A glutamate in a short helix near the target's N-terminus stood out at this site. Aromatic side chains of the starting nanobody gathered around it, tyrosines hydrogen-bonded to it, and arginines paired with its charge. The target was a HigA family addiction module antitoxin from Sphingomonadaceae, or possibly one domain of it. All the structures and binding effects here were computed rather than measured, and the predictions could be mistaken.

The target sequence was: MLVTEFLEPERLTIEQLAGDIGVPPERVASVVEGAVPMDGELDLRLSRYFRLSEGFFLRLQNQYDLLEAKRALNGALDRIVPRAA

The starting nanobody was: QVQLVESGGGLVQAGGSLRLSCAASGFTLDLAFVYWYRQAPGKEREWVAAIFIFVDFTRYADSVKGRFTISRDNAKNTVYLQMNSLKPEDTAVYYCNVRDYSSYYYRDDYWGQGTQVTVSA

The two are predicted to dock like this:
């Protein structure tokens, strides 16, 4: 997960972040490691903390997943004929 | 072959402006977090600014807020750092750092060679 890119420039540890947003460090670590996807509660806590719009981390996760899937498909979508409207 | 090329450094008087460029080749910046760092002689390297390309989000260190602006040009696969109201304490070698998430399992971490910025009193 891409949350670490907010920690490194600020020199925040996972422990400091978790304490500041009121969750166990394991909660943050599991999302950072990619073991568990971002969810609404964690998004709201993180977006509040970093002064970002609500849903920012969910949108970050979704945009990454979409773009990565597009790269992995390597043009295979071109064989799908859009359904006639 | 992956390459980052910084340019735009130079000597400028206090109060002046410079625009640094970081041009990427061998990969696209679409899934990248791009950072500018700087290192003055005898000091640790410090973070200056960031742009998270795929969410169009920018952040700045407190020491440069309001004076520096990070931006991108998708057509040129390039990130810029516009530095205004420059001060002698901004004197440093400026480095572009790209955290490329194009690989599903790995983050690639690329650094440019650096460009010198010197601000005279």
């Amino acid at each position: 997960m891409l949350v670490t890119e907010f920690l490194e420039p600020e020199r925040l540890t996972i422990e400091q972040l978790a304490g500041d947003i009121g969750v166990p460090p394991e909660r943050v670590a599991s999302v950072v490691e990619g073991a568990v996807p971002m969810d609404g509660e964690l998004d709201l806590r993180l977006s509040r903390y970093f002064r970002l719009s609500e849903g920012f981390f969910l949108r970050l996760q979704n945009q990454y997943d979409l773009l990565e899937a597009k790269r992995a498909l390597n043009g295979a979508l071109d064989r799908i004929v859009p359904r006639a409207a | 072959q992956v390459q980052l090329v910084e340019s735009g450094g130079g000597l400028v008087q206090a109060g002046g402006s410079l625009r640094l460029s970081c041009a990427a080749s061998g990969f696209t910046l679409d899934l990248a977090f791009v950072y500018w760092y700087r290192q003055a002689p005898g000091k640790e390297r410090e973070w200056v600014a960031a742009i998270f390309i795929f969410v169009d989000f920018t952040r700045y260190a407190d020491s440069v807020k309001g004076r520096f602006t990070i931006s991108r040009d998708n057509a040129k696969n390039t990130v810029y750092l516009q530095m205004n109201s420059l001060k002698p304490e901004d004197t440093a070698v400026y480095y572009c750092n790209v955290r490329d998430y194009s690989s599903y399992y790995y983050r690639d971490d690329y650094w440019g060679q650096g460009t010198q910025v010197t601000v005279s009193a």

We'll number residues sequentially along each chain, with no antibody numbering scheme. The glutamate was the target's E5, in a helix that also presented L2, F6, E8 and P9. The other main part of the site was a helical stretch from F56 through L60 and Y64 to R71. Every mutation was made in the nanobody, starting from the best design so far, which we'll call the parent sequence.

## Variant 1: D56N and Y104G

Once D56N and Y104G were in the sequence, predicted affinity was about unchanged. Position 56, in CDR2, had no lasting contact as either residue. In CDR3, Y104 had only grazed the target's E68, while glycine made a backbone hydrogen bond to Y64, and the binder's Y105 reached M1. Neither original side chain seemed to contribute much at this stage, and the parent sequence stayed.

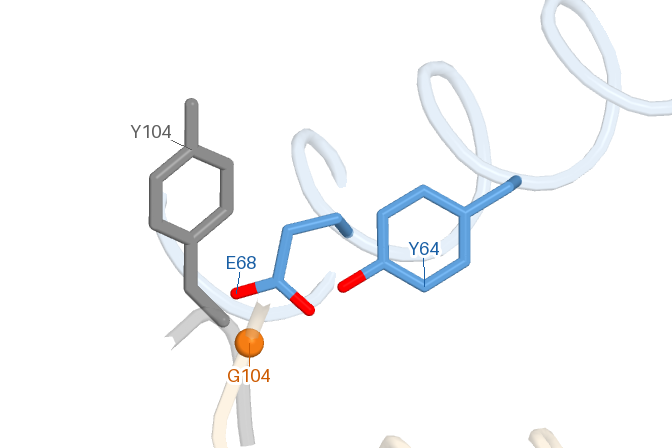
Y104G beside the target's Y64 and E68, with the old side chain gray, the new one orange and target residues blue. Dashes in these pictures mark polar contacts in a single prediction; the text counts only contacts that most of the models share.

## Variant 2: T28F and F52Y

T28F with F52Y probably impaired binding, according to the model. T28, in CDR1, had made no stable contact, while F52, in CDR2, had rested against the target's F6. The variant could not be placed reliably on the target. The added hydroxyl might have fitted badly there, or the new CDR1 ring might have disturbed its loop. Both were dropped.

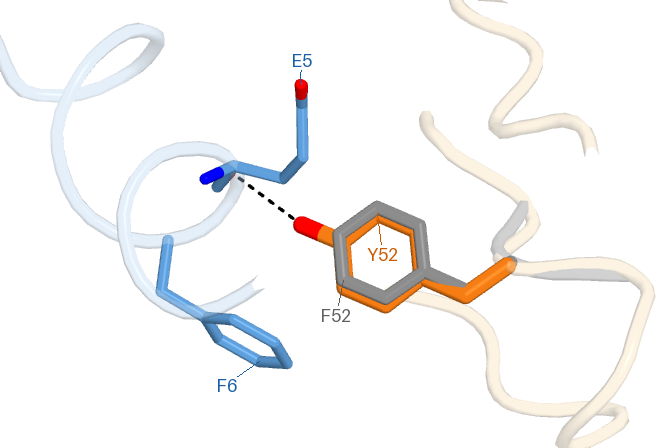
F52Y with the target's E5 and F6.

## Variant 3: F52D and F54I

With the binder carrying F52D and F54I, its predicted affinity rose. Both sat in CDR2. D52 only brushed the target's F6 and L60, while I54 kept the old ring's contacts with L2, L60, Q63 and Y64 but no longer reached L67.

Their neighbors rearranged. The binder's F33 moved from L2 to F6, F57 left F6, and the binder's R59 exchanged a salt bridge with E10 for a hydrogen bond to the E5 backbone. Smaller side chains may have let the loop settle better. The pair became part of the parent sequence.

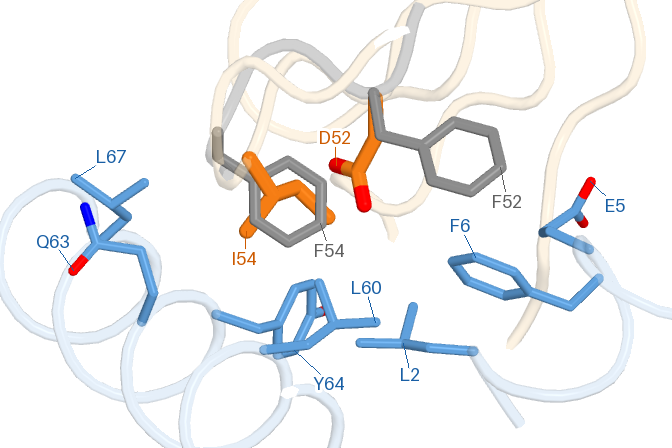
F52D and F54I among the target's L2, F6, L60, Q63, Y64 and L67.

## Variant 4: L31N and R99G

Relative to the parent sequence, L31N and R99G made a far poorer predicted binder. L31, in CDR1, had lain against the target's Y64, L67, E68 and R71. R99, in CDR3, had formed salt bridges with E5 and E8. No dependable pose emerged. Asparagine plausibly covered the first patch poorly, and glycine offered E5 no side chain, but either could have caused the loss. Neither was kept.

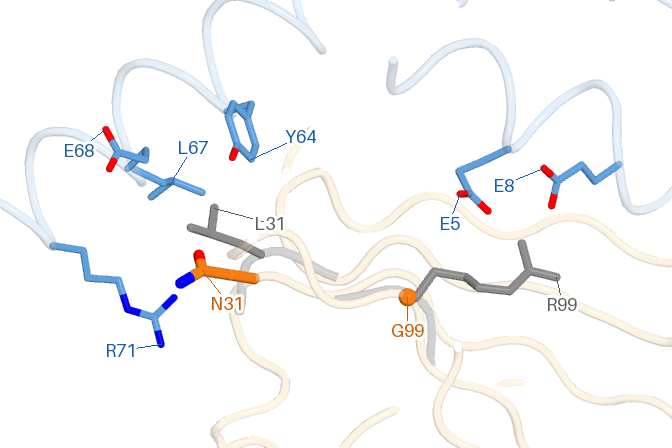
L31N and R99G, overlaid on the earlier pose, with the target's E5, E8, Y64, L67 and R71.

## Variant 5: Y101S and R107Y

For Y101S and R107Y, both in CDR3, the model expected binding to fall steeply. Y101 had linked the two parts of the site, touching and hydrogen-bonding to the target's M1, E5 and Y64. R107 had paired with E5 and E8. The variant's placement was uncertain, perhaps because serine was too short to span that gap and tyrosine supplied no positive charge. The parent sequence stood.

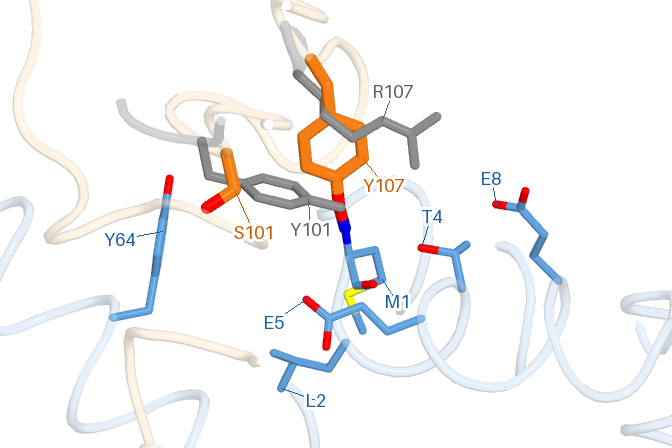
Y101S and R107Y near the target's M1, L2, E5, E8 and Y64.

## Variant 6: F33N and Y101L

F33N and Y101L were predicted to make the nanobody bind much worse. F33, in CDR1, had leaned on the target's E5 and F6, and Y101 had also met E5. Leucine kept some hydrophobic bulk but lacked tyrosine's hydroxyl. With both rings gone, the model found no convincing complex, which suggested that aromatic cover around E5 mattered. The pair was discarded.

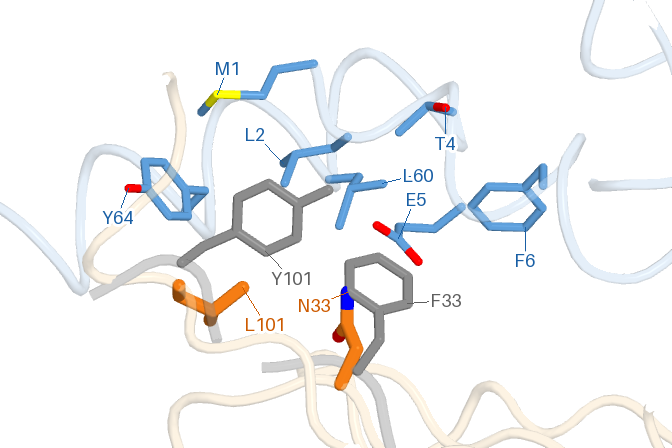
F33N and Y101L, overlaid on the earlier pose, around the target's L2, E5, F6 and Y64.

## Variant 7: R99H

Once R99H was in the sequence, computed affinity was higher. Arginine's salt bridges to the target's E5 and E8 disappeared, but histidine still lay against E5 and hydrogen-bonded to it. The binder's F33 shifted from F6 to L60, and Y104 settled against E68 as L31 left it.

So a salt bridge was not required here. With R107 already serving the same glutamates, a compact hydrogen-bonding ring may simply have fitted better. R99H was carried forward.

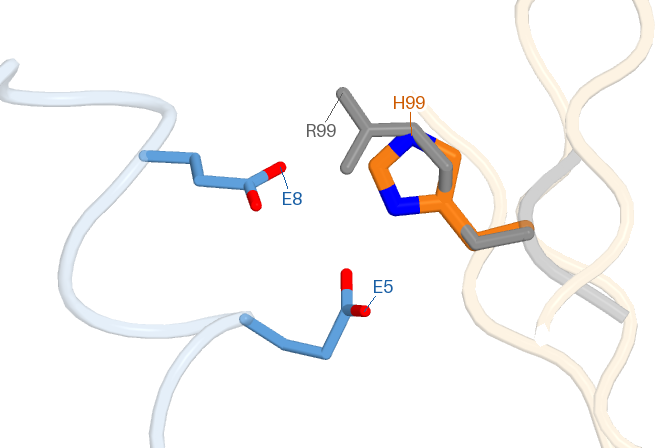
R99H beside the target's E5 and E8.

## Variant 8: F33K and V55Y

For F33K with V55Y, the prediction was a severe impairment. F33 had contacted the target's E5 and L60, while V55, in CDR2, had nestled against F56, L60 and Q63. The variant had no trustworthy pose. Lysine could in principle pair with E5, but it lacked a flat hydrophobic face, and tyrosine may have been too large for valine's place. Both were set aside.

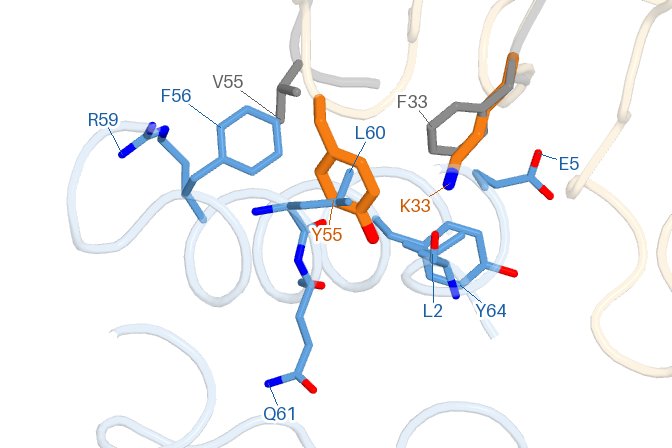
F33K and V55Y, overlaid on the earlier pose, with the target's E5, F56 and L60.

## Variant 9: I54F

When the binder carried I54F, its predicted affinity fell sharply. The restored phenylalanine still touched the target's L60 and Y64 and regained L67, but it lost Q63, and the binder's L31 lost Y64. The ring may have crowded its neighbor away from the helix. This reversal isolated position 54 and showed that isoleucine was favored in this background, so I54 stayed.

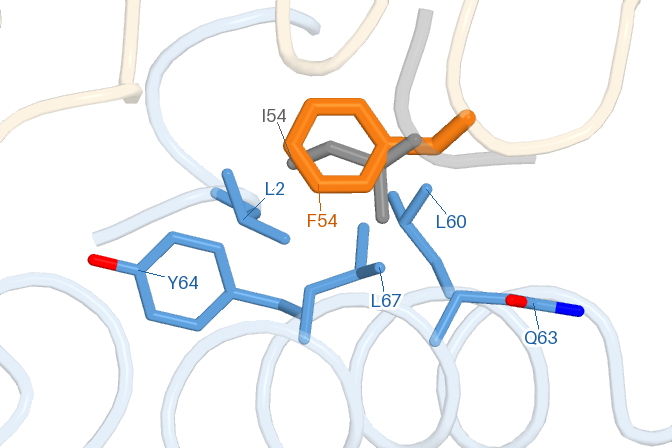
I54F among the target's L60, Q63, Y64 and L67.

## Variant 10: V55I and S102R

Compared with the parent sequence, V55I and S102R gave a better predicted binder. Isoleucine met the same target residues as valine, F56, L60 and Q63, and its extra carbon may have filled the space more fully. In CDR3, S102 had hydrogen-bonded to the target's R71, whereas R102 put a positive charge near that arginine, so its contacts did not explain a gain. Elsewhere, Y101 regained M1, and L31 replaced Y104 against E68. Both mutations were adopted, though neither could be credited alone.

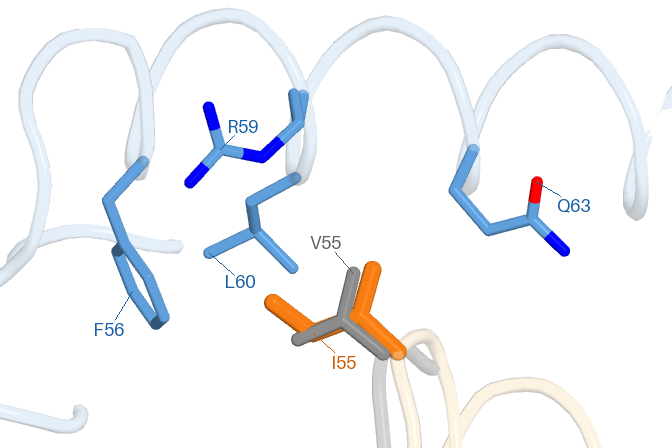
V55I against the target's F56, L60 and Q63.

## Variant 11: I55N and R102S

For I55N and R102S, the model expected a large drop in binding. N55 lost the target's F56 and Q63 and scarcely reached L60. S102 only skimmed R71, while the binder's D30 lost a salt bridge to R71 and L31 came away from E68 and R71. Since serine had served at 102 in earlier parents, the likelier cause was a polar amide on a hydrophobic patch. The parent sequence was retained.

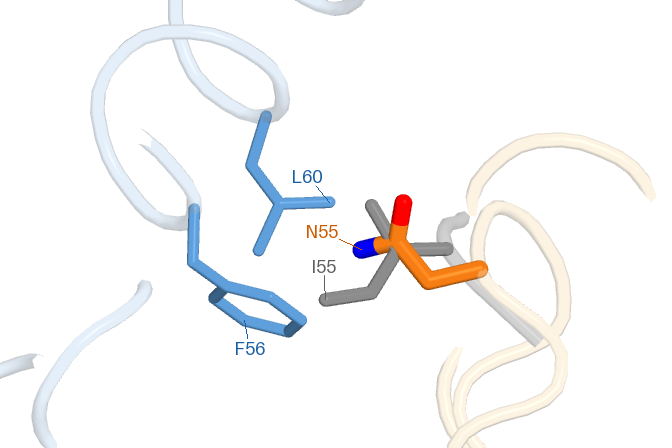
I55N near the target's F56 and L60, with the old binder overlaid on the new pose.

## Variant 12: I54K and R107W

I54K and R107W made the nanobody bind far worse in the model. I54 had fitted against the target's L60, Q63 and Y64, and R107 had touched M1 while pairing with E5 and E8. No clear binding arrangement remained. The variant put charge on a largely hydrophobic surface and removed it from an acidic one, and either might have been enough. Neither went forward.

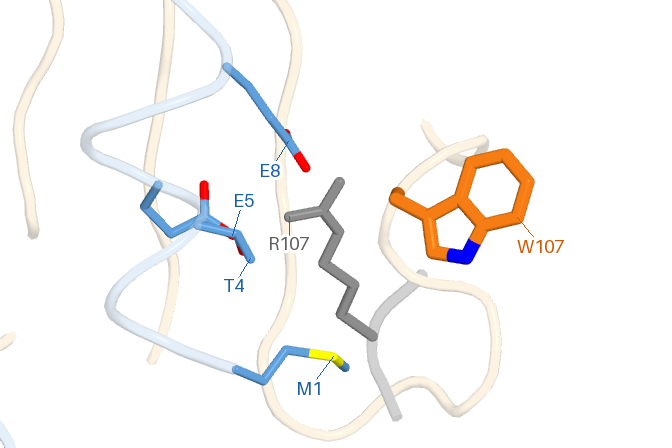
R107W, overlaid on the earlier pose, with the target's M1, E5 and E8.

## Variant 13: F33N and Y106W

With F33N and Y106W in place, expected affinity was much lower. F33 had been in contact with the target's L2, E5 and L60, whereas Y106, in CDR3, had only a glancing contact with M1. The model could not settle on a pose. Losing the more central ring seemed the likelier cause, although tryptophan could have disturbed CDR3. Both were rejected.

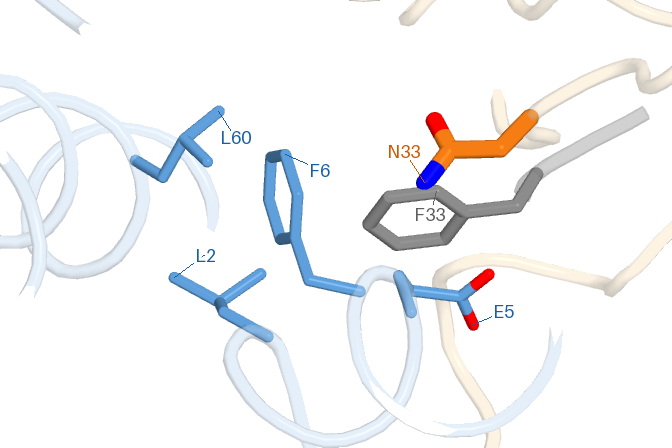
F33N with the target's L2, E5, F6 and L60.

## Variant 14: D30G

D30G brought a large predicted impairment. This CDR1 aspartate had formed a salt bridge with the target's R71, at the edge of the site, and without it the complex could not be modelled with confidence. The lost charge pairing probably mattered, and glycine may also have loosened the loop that positioned L31. D30 was kept.

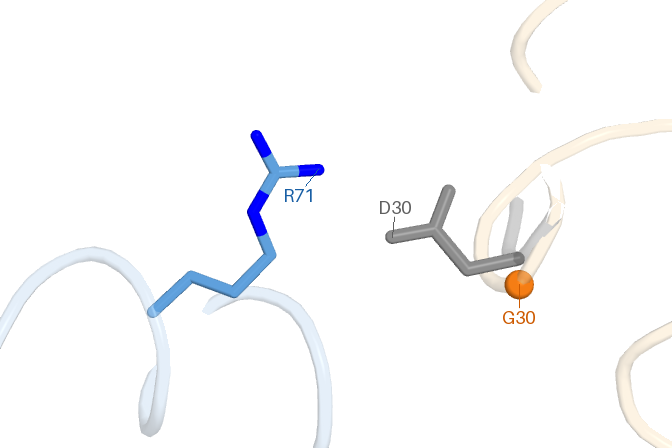
D30G beside the target's R71.

## Variant 15: R59S

When the binder carried R59S, its modelled affinity fell a long way. This CDR2 arginine had hydrogen-bonded to the backbone of the target's E5 and lain against F6. The serine variant lacked a reliable pose, presumably because such a short side chain could reach neither partner. The arginine stayed.

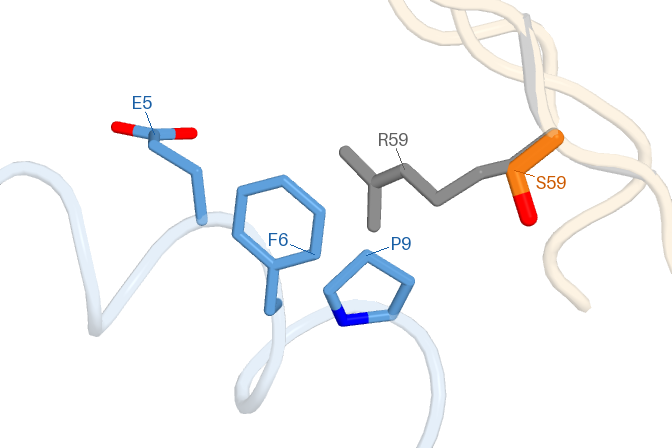
R59S, overlaid on the earlier pose, near the target's E5, F6 and P9.

## Variant 16: F33M and Y104H

Relative to the parent sequence, F33M and Y104H made a much weaker predicted binder. Methionine kept the target's E5 but lost L2 and L60. H104 kept a backbone hydrogen bond to Y64 and added a hydrogen bond to E68, but gave up tyrosine's packing with L2 and Y64 and its bond to Q61. Y101 also lost its bond to the M1 backbone.

Glycine had been tolerated at 104 early on, which pointed toward position 33, although Y104 had become more engaged since then. Neither mutation was retained.

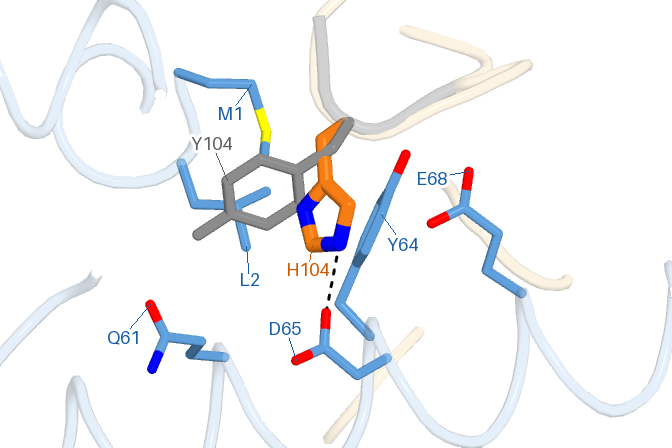
Y104H among the target's L2, Q61, Y64 and E68.

## Variant 17: F33P and I55V

For F33P and I55V, the model expected binding to fall heavily, and it produced no credible pose. Valine had contacted the target's F56, L60 and Q63 in earlier parents, just as isoleucine did, so proline was the stronger suspect. It removed the aromatic ring from L2, E5 and L60 and could have distorted CDR1. The parent sequence was unchanged.

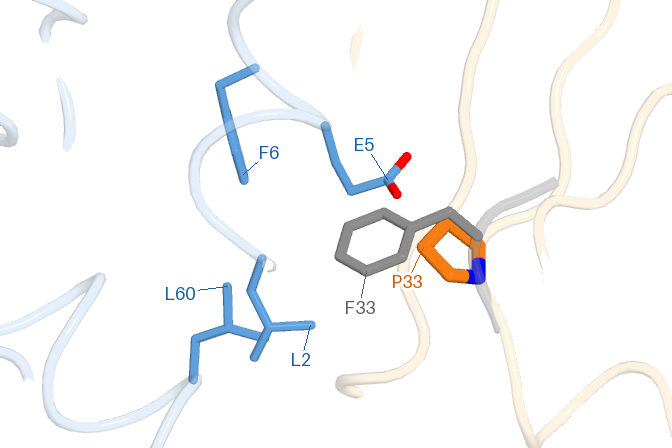
F33P, overlaid on the earlier pose, with the target's L2, E5, F6 and L60.

## What the predictions favored

The best design was variant 10, which carried F52D, F54I, V55I, R99H and S102R. It was predicted to bind far better than the starting nanobody, with a confidently modelled interface.

Its sequence was: QVQLVESGGGLVQAGGSLRLSCAASGFTLDLAFVYWYRQAPGKEREWVAAIDIIIDFTRYADSVKGRFTISRDNAKNTVYLQMNSLKPEDTAVYYCNVHDYRSYYYRDDYWGQGTQVTVSA

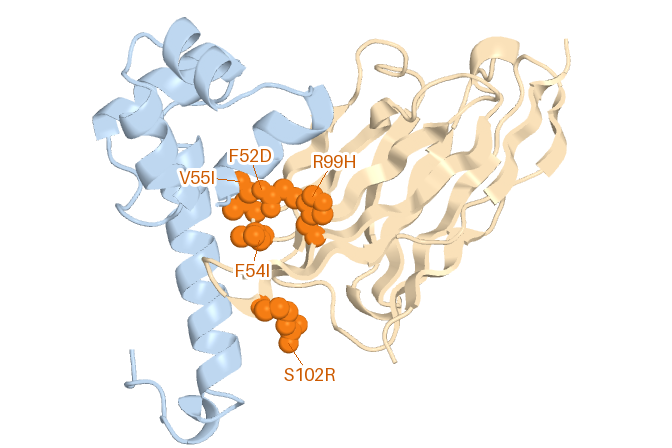
The final complex, with the target pale blue, the binder pale orange and side chains that differ from the start as orange spheres.

Around the target's E5, the predictions favored aromatic cover with hydrogen bonding, supplied by the binder's F33, Y35, H99 and Y101. They favored a long arginine at binder position 59 to reach the E5 backbone and F6, while R107 supplied the charge for E5 and E8. Every variant that replaced F33, Y101 or R107 fared far worse, though each included another mutation.

Along the target's F56, L60, Q63 and Y64, they favored medium-sized, branched hydrophobic side chains, with isoleucine at binder positions 54 and 55. Farther along, L31 covered Y64 and L67, and an acidic residue at 30 was favored opposite R71. The separate contributions of D52 and R102 remained unresolved.

The changes to avoid, by these predictions, were bulky rings or polar side chains at 54 and 55, loss of the aromatic rings beside E5, and trimming away the binder's D30 or R59.